The surface covered by the binder, a nanobody, combined strands, neighbouring loops and the edge of a helix on a ubiquinone/menaquinone biosynthesis methyltransferase from Rhodopirellula's relative Rubripirellula.

Target sequence: MVGVNGYDRIARFYRVMEWAAFGPHLNRSRVAILSDLPAVSRVLVLGDGDGRLLQRLCLEHPDATIVSVDQSPKMLELQRRRVKAIGGEDRAEWIQCDAIDFSPEPGRFDLLVTAYFLDCFTESQLETNLTKWLAGVRDGGCWYVVEFTRPASKLQRVVADPILWMMHAFFRWQTGLPNRSLVDLNPILGRLPIRMVKRQTRFCGMMTSRIYAKMPLTSSP

Starting nanobody: QVQLQESGGGLVQAGESLRLSCAASGGTLSLYAVGWFRQAPGKEREFVASIDWSGGSTYAMDFVKGRFTISRDNSKNTLYLQMNSLKPEDTAVYYCAARWAVLPPGDERVYRYWGQGTQVTVSS

Predicted structure:
Amino acid sequence: MVGVNGYDRIARFYRVMEWAAFGPHLNRSRVAILSDLPAVSRVLVLGDGDGRLLQRLCLEHPDATIVSVDQSPKMLELQRRRVKAIGGEDRAEWIQCDAIDFSPEPGRFDLLVTAYFLDCFTESQLETNLTKWLAGVRDGGCWYVVEFTRPASKLQRVVADPILWMMHAFFRWQTGLPNRSLVDLNPILGRLPIRMVKRQTRFCGMMTSRIYAKMPLTSSP
Amino acid sequence: QVQLQESGGGLVQAGESLRLSCAASGGTLSLYAVGWFRQAPGKEREFVASIDWSGGSTYAMDFVKGRFTISRDNSKNTLYLQMNSLKPEDTAVYYCAARWAVLPPGDERVYRYWGQGTQVTVSS
């Protein structure tokens, strides 16, 4: 898999896109409904990149311990610097690991965080790995998700579809991955033991923030 | 952060009624449901009844059906457990607790916030 080098190129691309094209909107969506999270004690963050969400989590949850998993040593260093700047490094652990190789201890965390991260994976990879990553979340825990999404409104799609196409074309060119489109998460999410608590969209429906609650596996709604 | 405070407990005689209150504050309450649990001396804590903060959907266990009614007053951010036809078996500490509304009401593990409890004693 082209994941390590492709991921580093994607991370640089997103930073350029954020500064040049999207301005504050990527970050606003990153934190949009973070305040609706309950108090959490043990947090798993996958692929936060330069650490902006990680830093905000440390500020808003001063009693939480955080495990951050990222494949890029450059991104881990940026994350460490941001967390150190607010005095939170003692509460954080950084693991250099490809997320597809990372298996959290079952039920260890009460919050899983993925922001602009799932777009790096194929549908098959997500079907396998989301189950594994969510197994690390305790019953009644939650999952905070931020992703690029295709808007439901046809008018918004006029603007969004060319932008999304250009972003994915650039991703394919940089990584060499053939025939990739935006993965429709809905069928995959429907098979997971989760329920949506809250959703908020921004930037013409192109950015979506969600909170999911983890269902107990031994009881049904 | 959601904060919960129970009140209304006390000593009553069998057959009488009592109304418990649960005052809620903090957090985005509309995302939550409130459940009532009770723990009798020497027994495990058990689920009694639940109501969603927003939709008003209720759920109650069979052992209290017809006797207990759960309701809410959104203007005061308060939920009520009306307990009628009380029996000595209903003697317990009653706790209110909050969970995400989308999670199942009867599973104690999904409740994140708990009150301190209020004692209800039913004498014969």

Residues were numbered sequentially along each chain, not by an antibody scheme. All structures and binding effects came from computation rather than experiment. Each mutant was made from the best design so far and compared with it, and its swaps were carried forward only where stated.

## Mutant 1: V102S

Binder V102, in CDR3, lay against target R195. The swap to serine was predicted to make the nanobody bind far worse. No reliable pose emerged, so new contacts could not be assigned. Valine may have covered the aliphatic stem of the arginine in a way that a small polar residue could not.

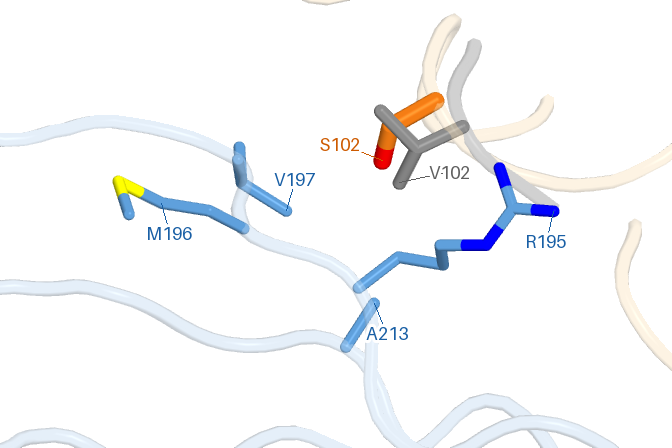
V102S near target R195, M196, V197 and A213, with the old side chain gray, the new one orange and target residues blue. These views use one predicted model apiece and draw its polar contacts as dashes; only those that persist from model to model count as bonds in the text.

## Mutant 2: T28N/G55D/A101R

Binder T28, in CDR1, hydrogen-bonded to target D36, while G55 (CDR2) and A101 (CDR3) had no stable contacts. Checked in silico, the trio looked like an upgrade, and it became the best design so far. N28 only grazed target D36 and K198, and D55 and R101 made no lasting contact, leaving the gain unexplained.

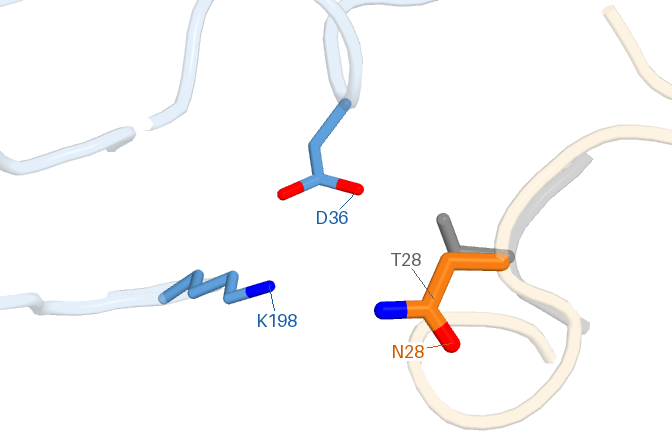
T28N beside target D36 and K198.

## Mutant 3: P104V/D107G/R112Y

In CDR3, P104 rested on target M215 and P216, and D107 brushed P216. Binder R112 touched target P38 and bonded to the A39 backbone, close to the like-charged R138. The computed outcome was negative for binding. V104 and G107 lost touch with the target, while Y112 met P38 and G140, hydrogen-bonding to the latter's backbone. Losing the proline may have outweighed this, though no swap was tested alone.

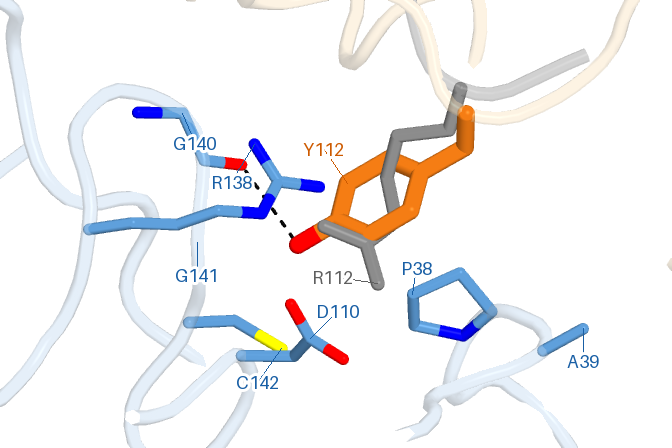
R112Y among target P38, A39, R138 and G140.

## Mutant 4: L103G

Binder L103, in CDR3, packed against target A213 and M215. Glycine here was predicted to weaken binding greatly. G103 scarcely reached M215, and binder P104 lost target P216, although binder R109 gained it. In this background, the loop probably depended on leucine's nonpolar bulk.

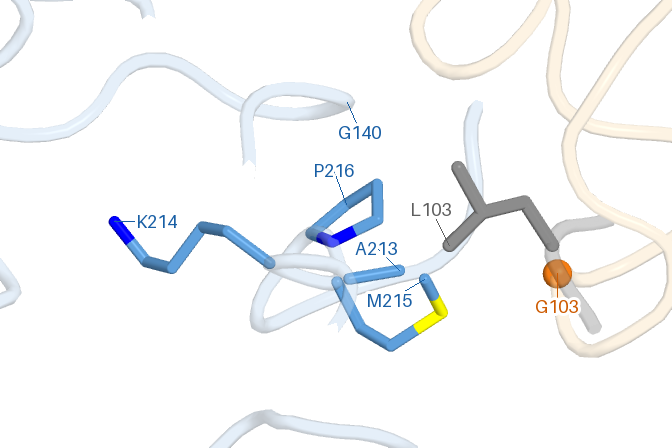
L103G beside target A213, M215 and P216.

## Mutant 5: P104Y

Binder P104 sat on target M215 and P216. In silico, tyrosine looked like a severe downgrade. The model found no dependable pose. Proline's compact ring and restricted backbone may have shaped CDR3 for this surface, consistent with the loss of contact by valine earlier.

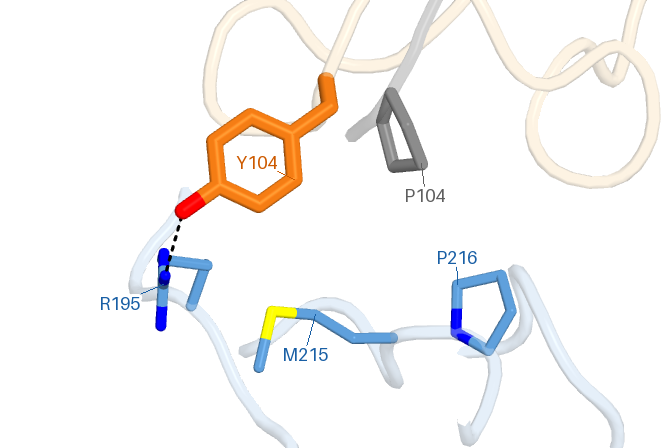
P104Y near target R195, M215 and P216.

## Mutant 6: Y113R

Binder Y113, at the end of CDR3, lay on target P38 and hydrogen-bonded to the A39 backbone. Against the best design so far, arginine was computed to be unfavorable for binding. R113 barely reached A39, and binder W100's new contacts with target G140 and C142 came with losses elsewhere. A flat aromatic ring probably suited the proline better than a flexible, charged chain.

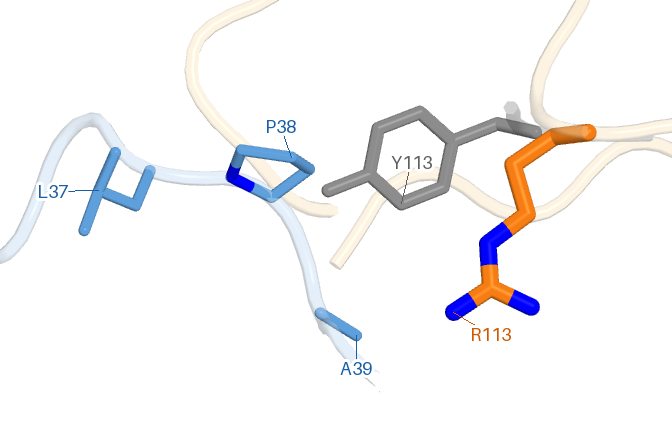
Y113R beside target L37, P38 and A39.

## Mutant 7: L31S

Binder L31, in CDR1, spanned target D36, V197 and K198. The swap was predicted to leave a much poorer binder. S31 retained only a faint contact with V197, suggesting that serine was too small and polar to cover the valine.

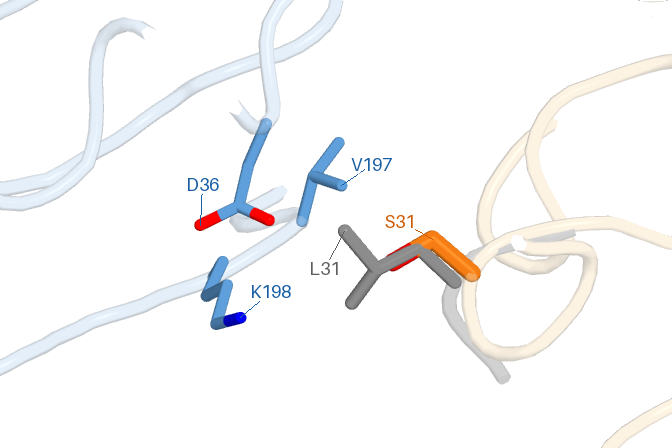
L31S facing target D36, V197 and K198.

## Mutant 8: L31I/V110T

Binder L31 touched target D36, V197 and K198, and binder V110, in CDR3, touched target G140 and P216. When modelled, the pair looked like a large step down. I31 kept only V197, and T110 only P216. Narrower packing at either site, or threonine's hydroxyl in a nonpolar spot, could have been responsible.

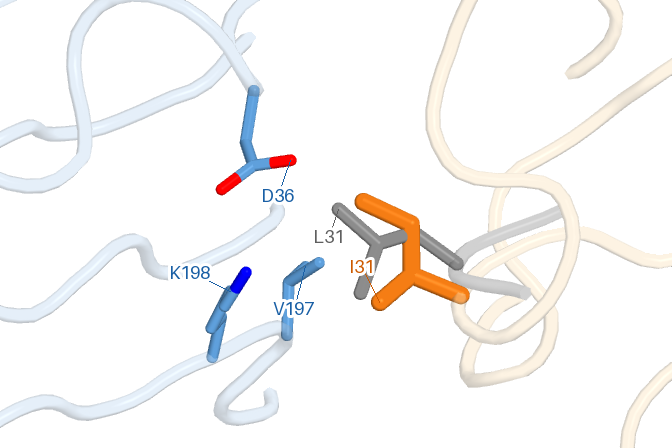
L31I facing target D36, V197 and K198.

## Mutant 9: R112N

Binder R112 contacted target P38 and the A39 backbone, with its positive charge near target R138. The computed effect on binding was positive, and the mutant became the best design so far. N112 hydrogen-bonded to R138, and binder W100 gained target I211. Replacing a charge repulsion with a neutral hydrogen bond was the likely benefit.

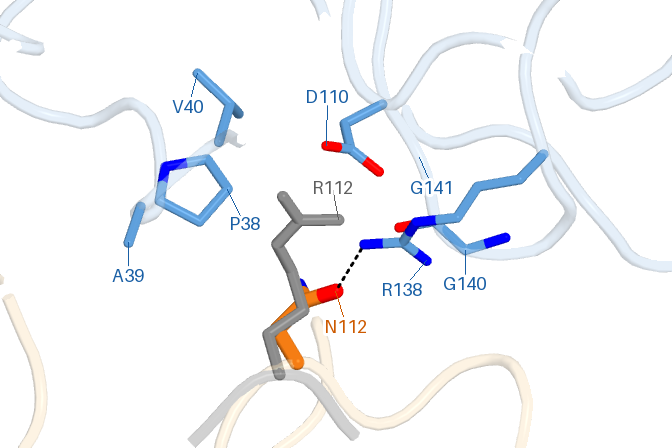
R112N near target P38, A39 and R138.

## Mutant 10: L31K

Binder L31 still covered target D36, V197 and K198. Lysine was predicted to make binding worse. K31 instead hydrogen-bonded to the backbone of target S35 and L37. The pose shifted, with binder Y32 gaining target P38 and A39, V102 trading its packing on target R195 for a backbone hydrogen bond, and L103 losing target A213. The new polar bonds apparently did not repay the lost nonpolar packing.

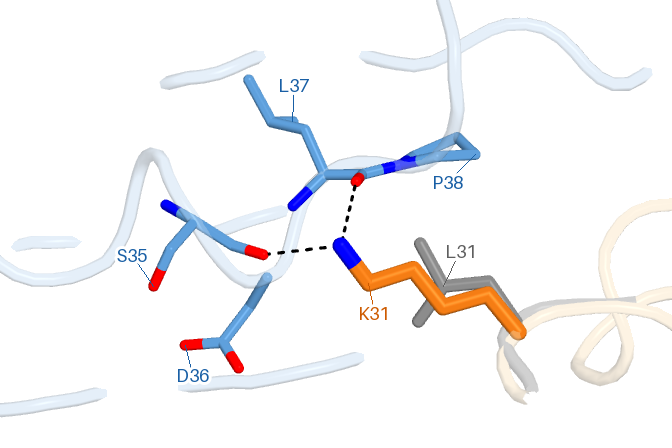
L31K near target S35, D36, L37 and P38, with the old binder laid onto the new pose.

## Mutant 11: L31I/Y32K/G106N

Binder L31 had the same three partners, its neighbour Y32 skimmed target D36 and P38, and G106, in CDR3, skimmed target S220 and P221. Checked computationally, the combination looked like a major downgrade. No credible pose was obtained, so contacts could not show which swap mattered.

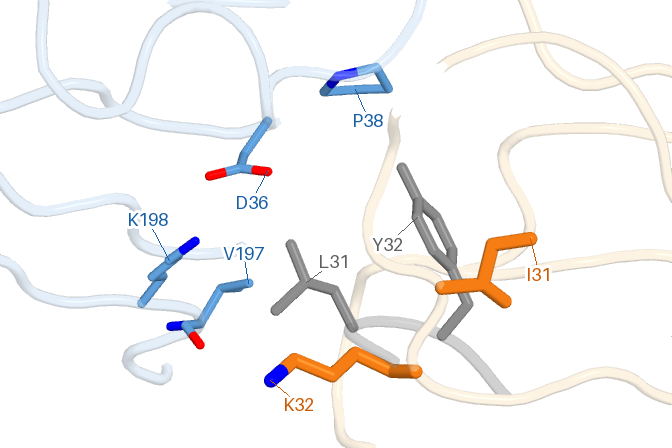
L31I and Y32K near target D36, P38, V197 and K198, with the mutant laid onto the earlier design's pose.

## Mutant 12: V34M/N112W

Binder V34, in CDR1, had no stable target contact, and N112 hydrogen-bonded to target R138. The computed outcome favored binding, and this became the best design so far. M34 stayed off the target. W112 packed against target P38, A39, V40, D110, R138 and G141 and hydrogen-bonded to the G140 backbone. The broad, uncharged indole plausibly filled the space between these loops, although its effect was not separated from that of V34M.

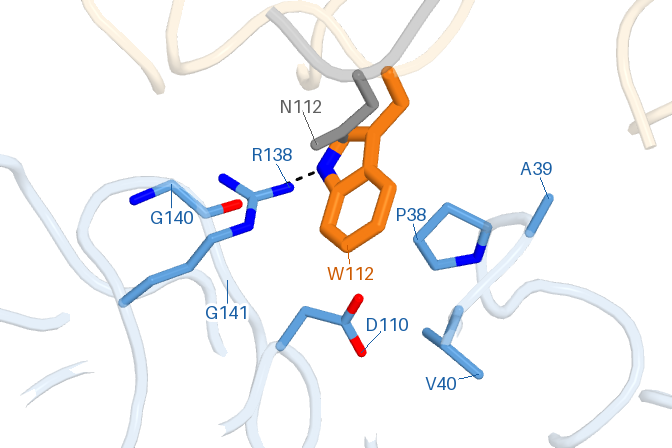
N112W among target P38, A39, V40, D110, R138, G140 and G141.

## Mutant 13: D52E/S57T/L103G

Binder D52 and S57, in CDR2, made no lasting contact, whereas L103 lay on target G140, A213 and M215. Predicted binding was about unchanged. E52 and T57 remained off the target and G103 only grazed M215, but binder D107 and R109 picked up target P216. L103G had been very costly earlier, so these contacts, the presence of W112 or the accompanying swaps may have cushioned it.

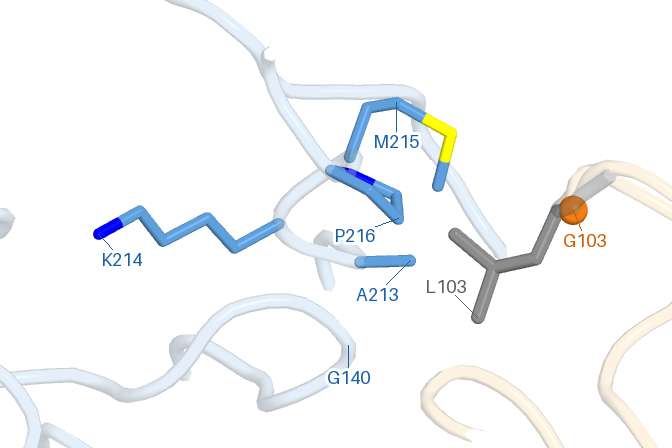
L103G beside target G140, A213, M215 and P216.

## Mutant 14: L31I/Y59Q

Binder L31 contacted target D36, V197 and K198, and Y59, in CDR2, had no steady partner. In silico, the pair made little difference. I31 again kept only V197, and Q59 did not engage the target. Isoleucine thus seemed tolerable here, so the earlier losses involving it may have reflected the other swaps or the absence of W112.

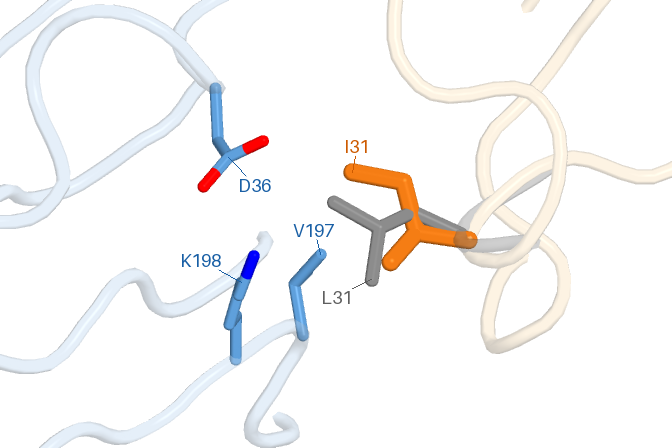
L31I against target D36, V197 and K198.

## Mutant 15: N28Y/Y59M/W112R

Binder N28 brushed target D36 and K198, Y59 had no stable contact, and W112 sat among the target loops around P38 and G140. The computed outcome was strongly negative for binding. Y28 and M59 changed little in their contacts. R112 formed a salt bridge with target D110 and a bond to the A39 backbone, but lost V40, G140 and G141 and lay near R138. Reduced packing and renewed repulsion were plausible causes, though this swap was not isolated.

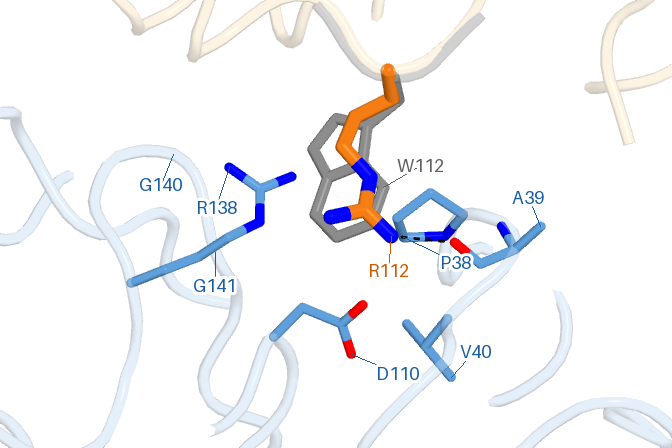
W112R among target P38, A39, D110 and R138.

## Mutant 16: W100Q/L103M/W112Y

In CDR3, W100 bridged target P38, V197 and A213, L103 covered target G140, A213 and M215, and W112 filled its site between the loops. Together the swaps were predicted to make binding far worse. Q100 kept only V197, M103 exchanged G140 for P216, and Y112 kept just P38 and the G140 backbone bond. Removing both indoles probably cost too much packing, but the individual effects were unresolved.

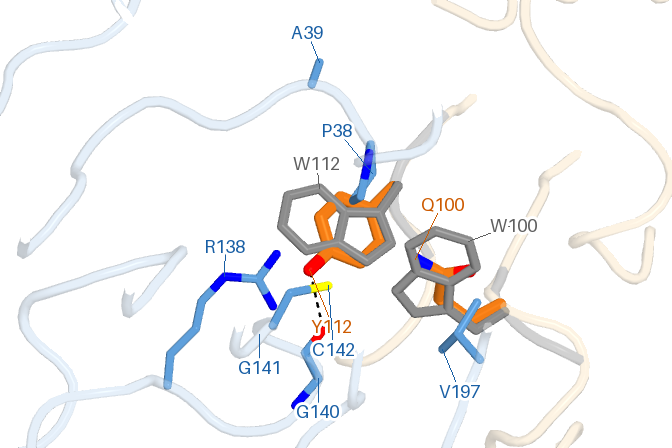
W112Y and W100Q near target P38, R138, G140 and V197.

## The final design and the target's preferences

Mutant 12 was the overall best. It carried T28N/V34M/G55D/A101R/R112W relative to the start and was predicted to bind far better, with a confidently modelled interface.

Final sequence: QVQLQESGGGLVQAGESLRLSCAASGGNLSLYAMGWFRQAPGKEREFVASIDWSDGSTYAMDFVKGRFTISRDNSKNTLYLQMNSLKPEDTAVYYCAARWRVLPPGDERVYWYWGQGTQVTVSS

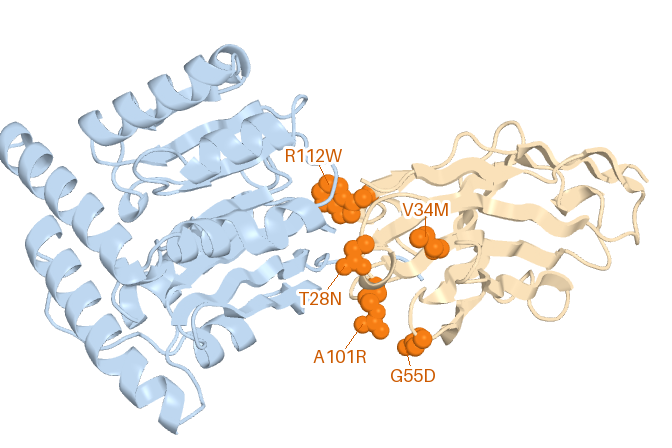
The final complex, with the target pale blue, the binder pale orange and side chains that differ from the start as orange spheres.

The predictions favored a largely nonpolar interface carried by CDR3. Binder W100 and Y113 supplied aromatic rings over target P38, while V102, L103, P104 and V110 covered target R195, A213, M215, P216 and G140. Binder R109 added a salt bridge to target D139, though it was never varied. In CDR1, position 31 suited an aliphatic side chain against target V197, with leucine the safest choice.

At binder position 112, the predictions favored an uncharged hydrogen-bond donor near target R138, with tryptophan giving the broadest packing. They argued against arginine at 112 or 113, serine or lysine at 31, serine at 102 and replacement of P104. Glycine at 103 was tolerated in only one background and offered no predicted gain.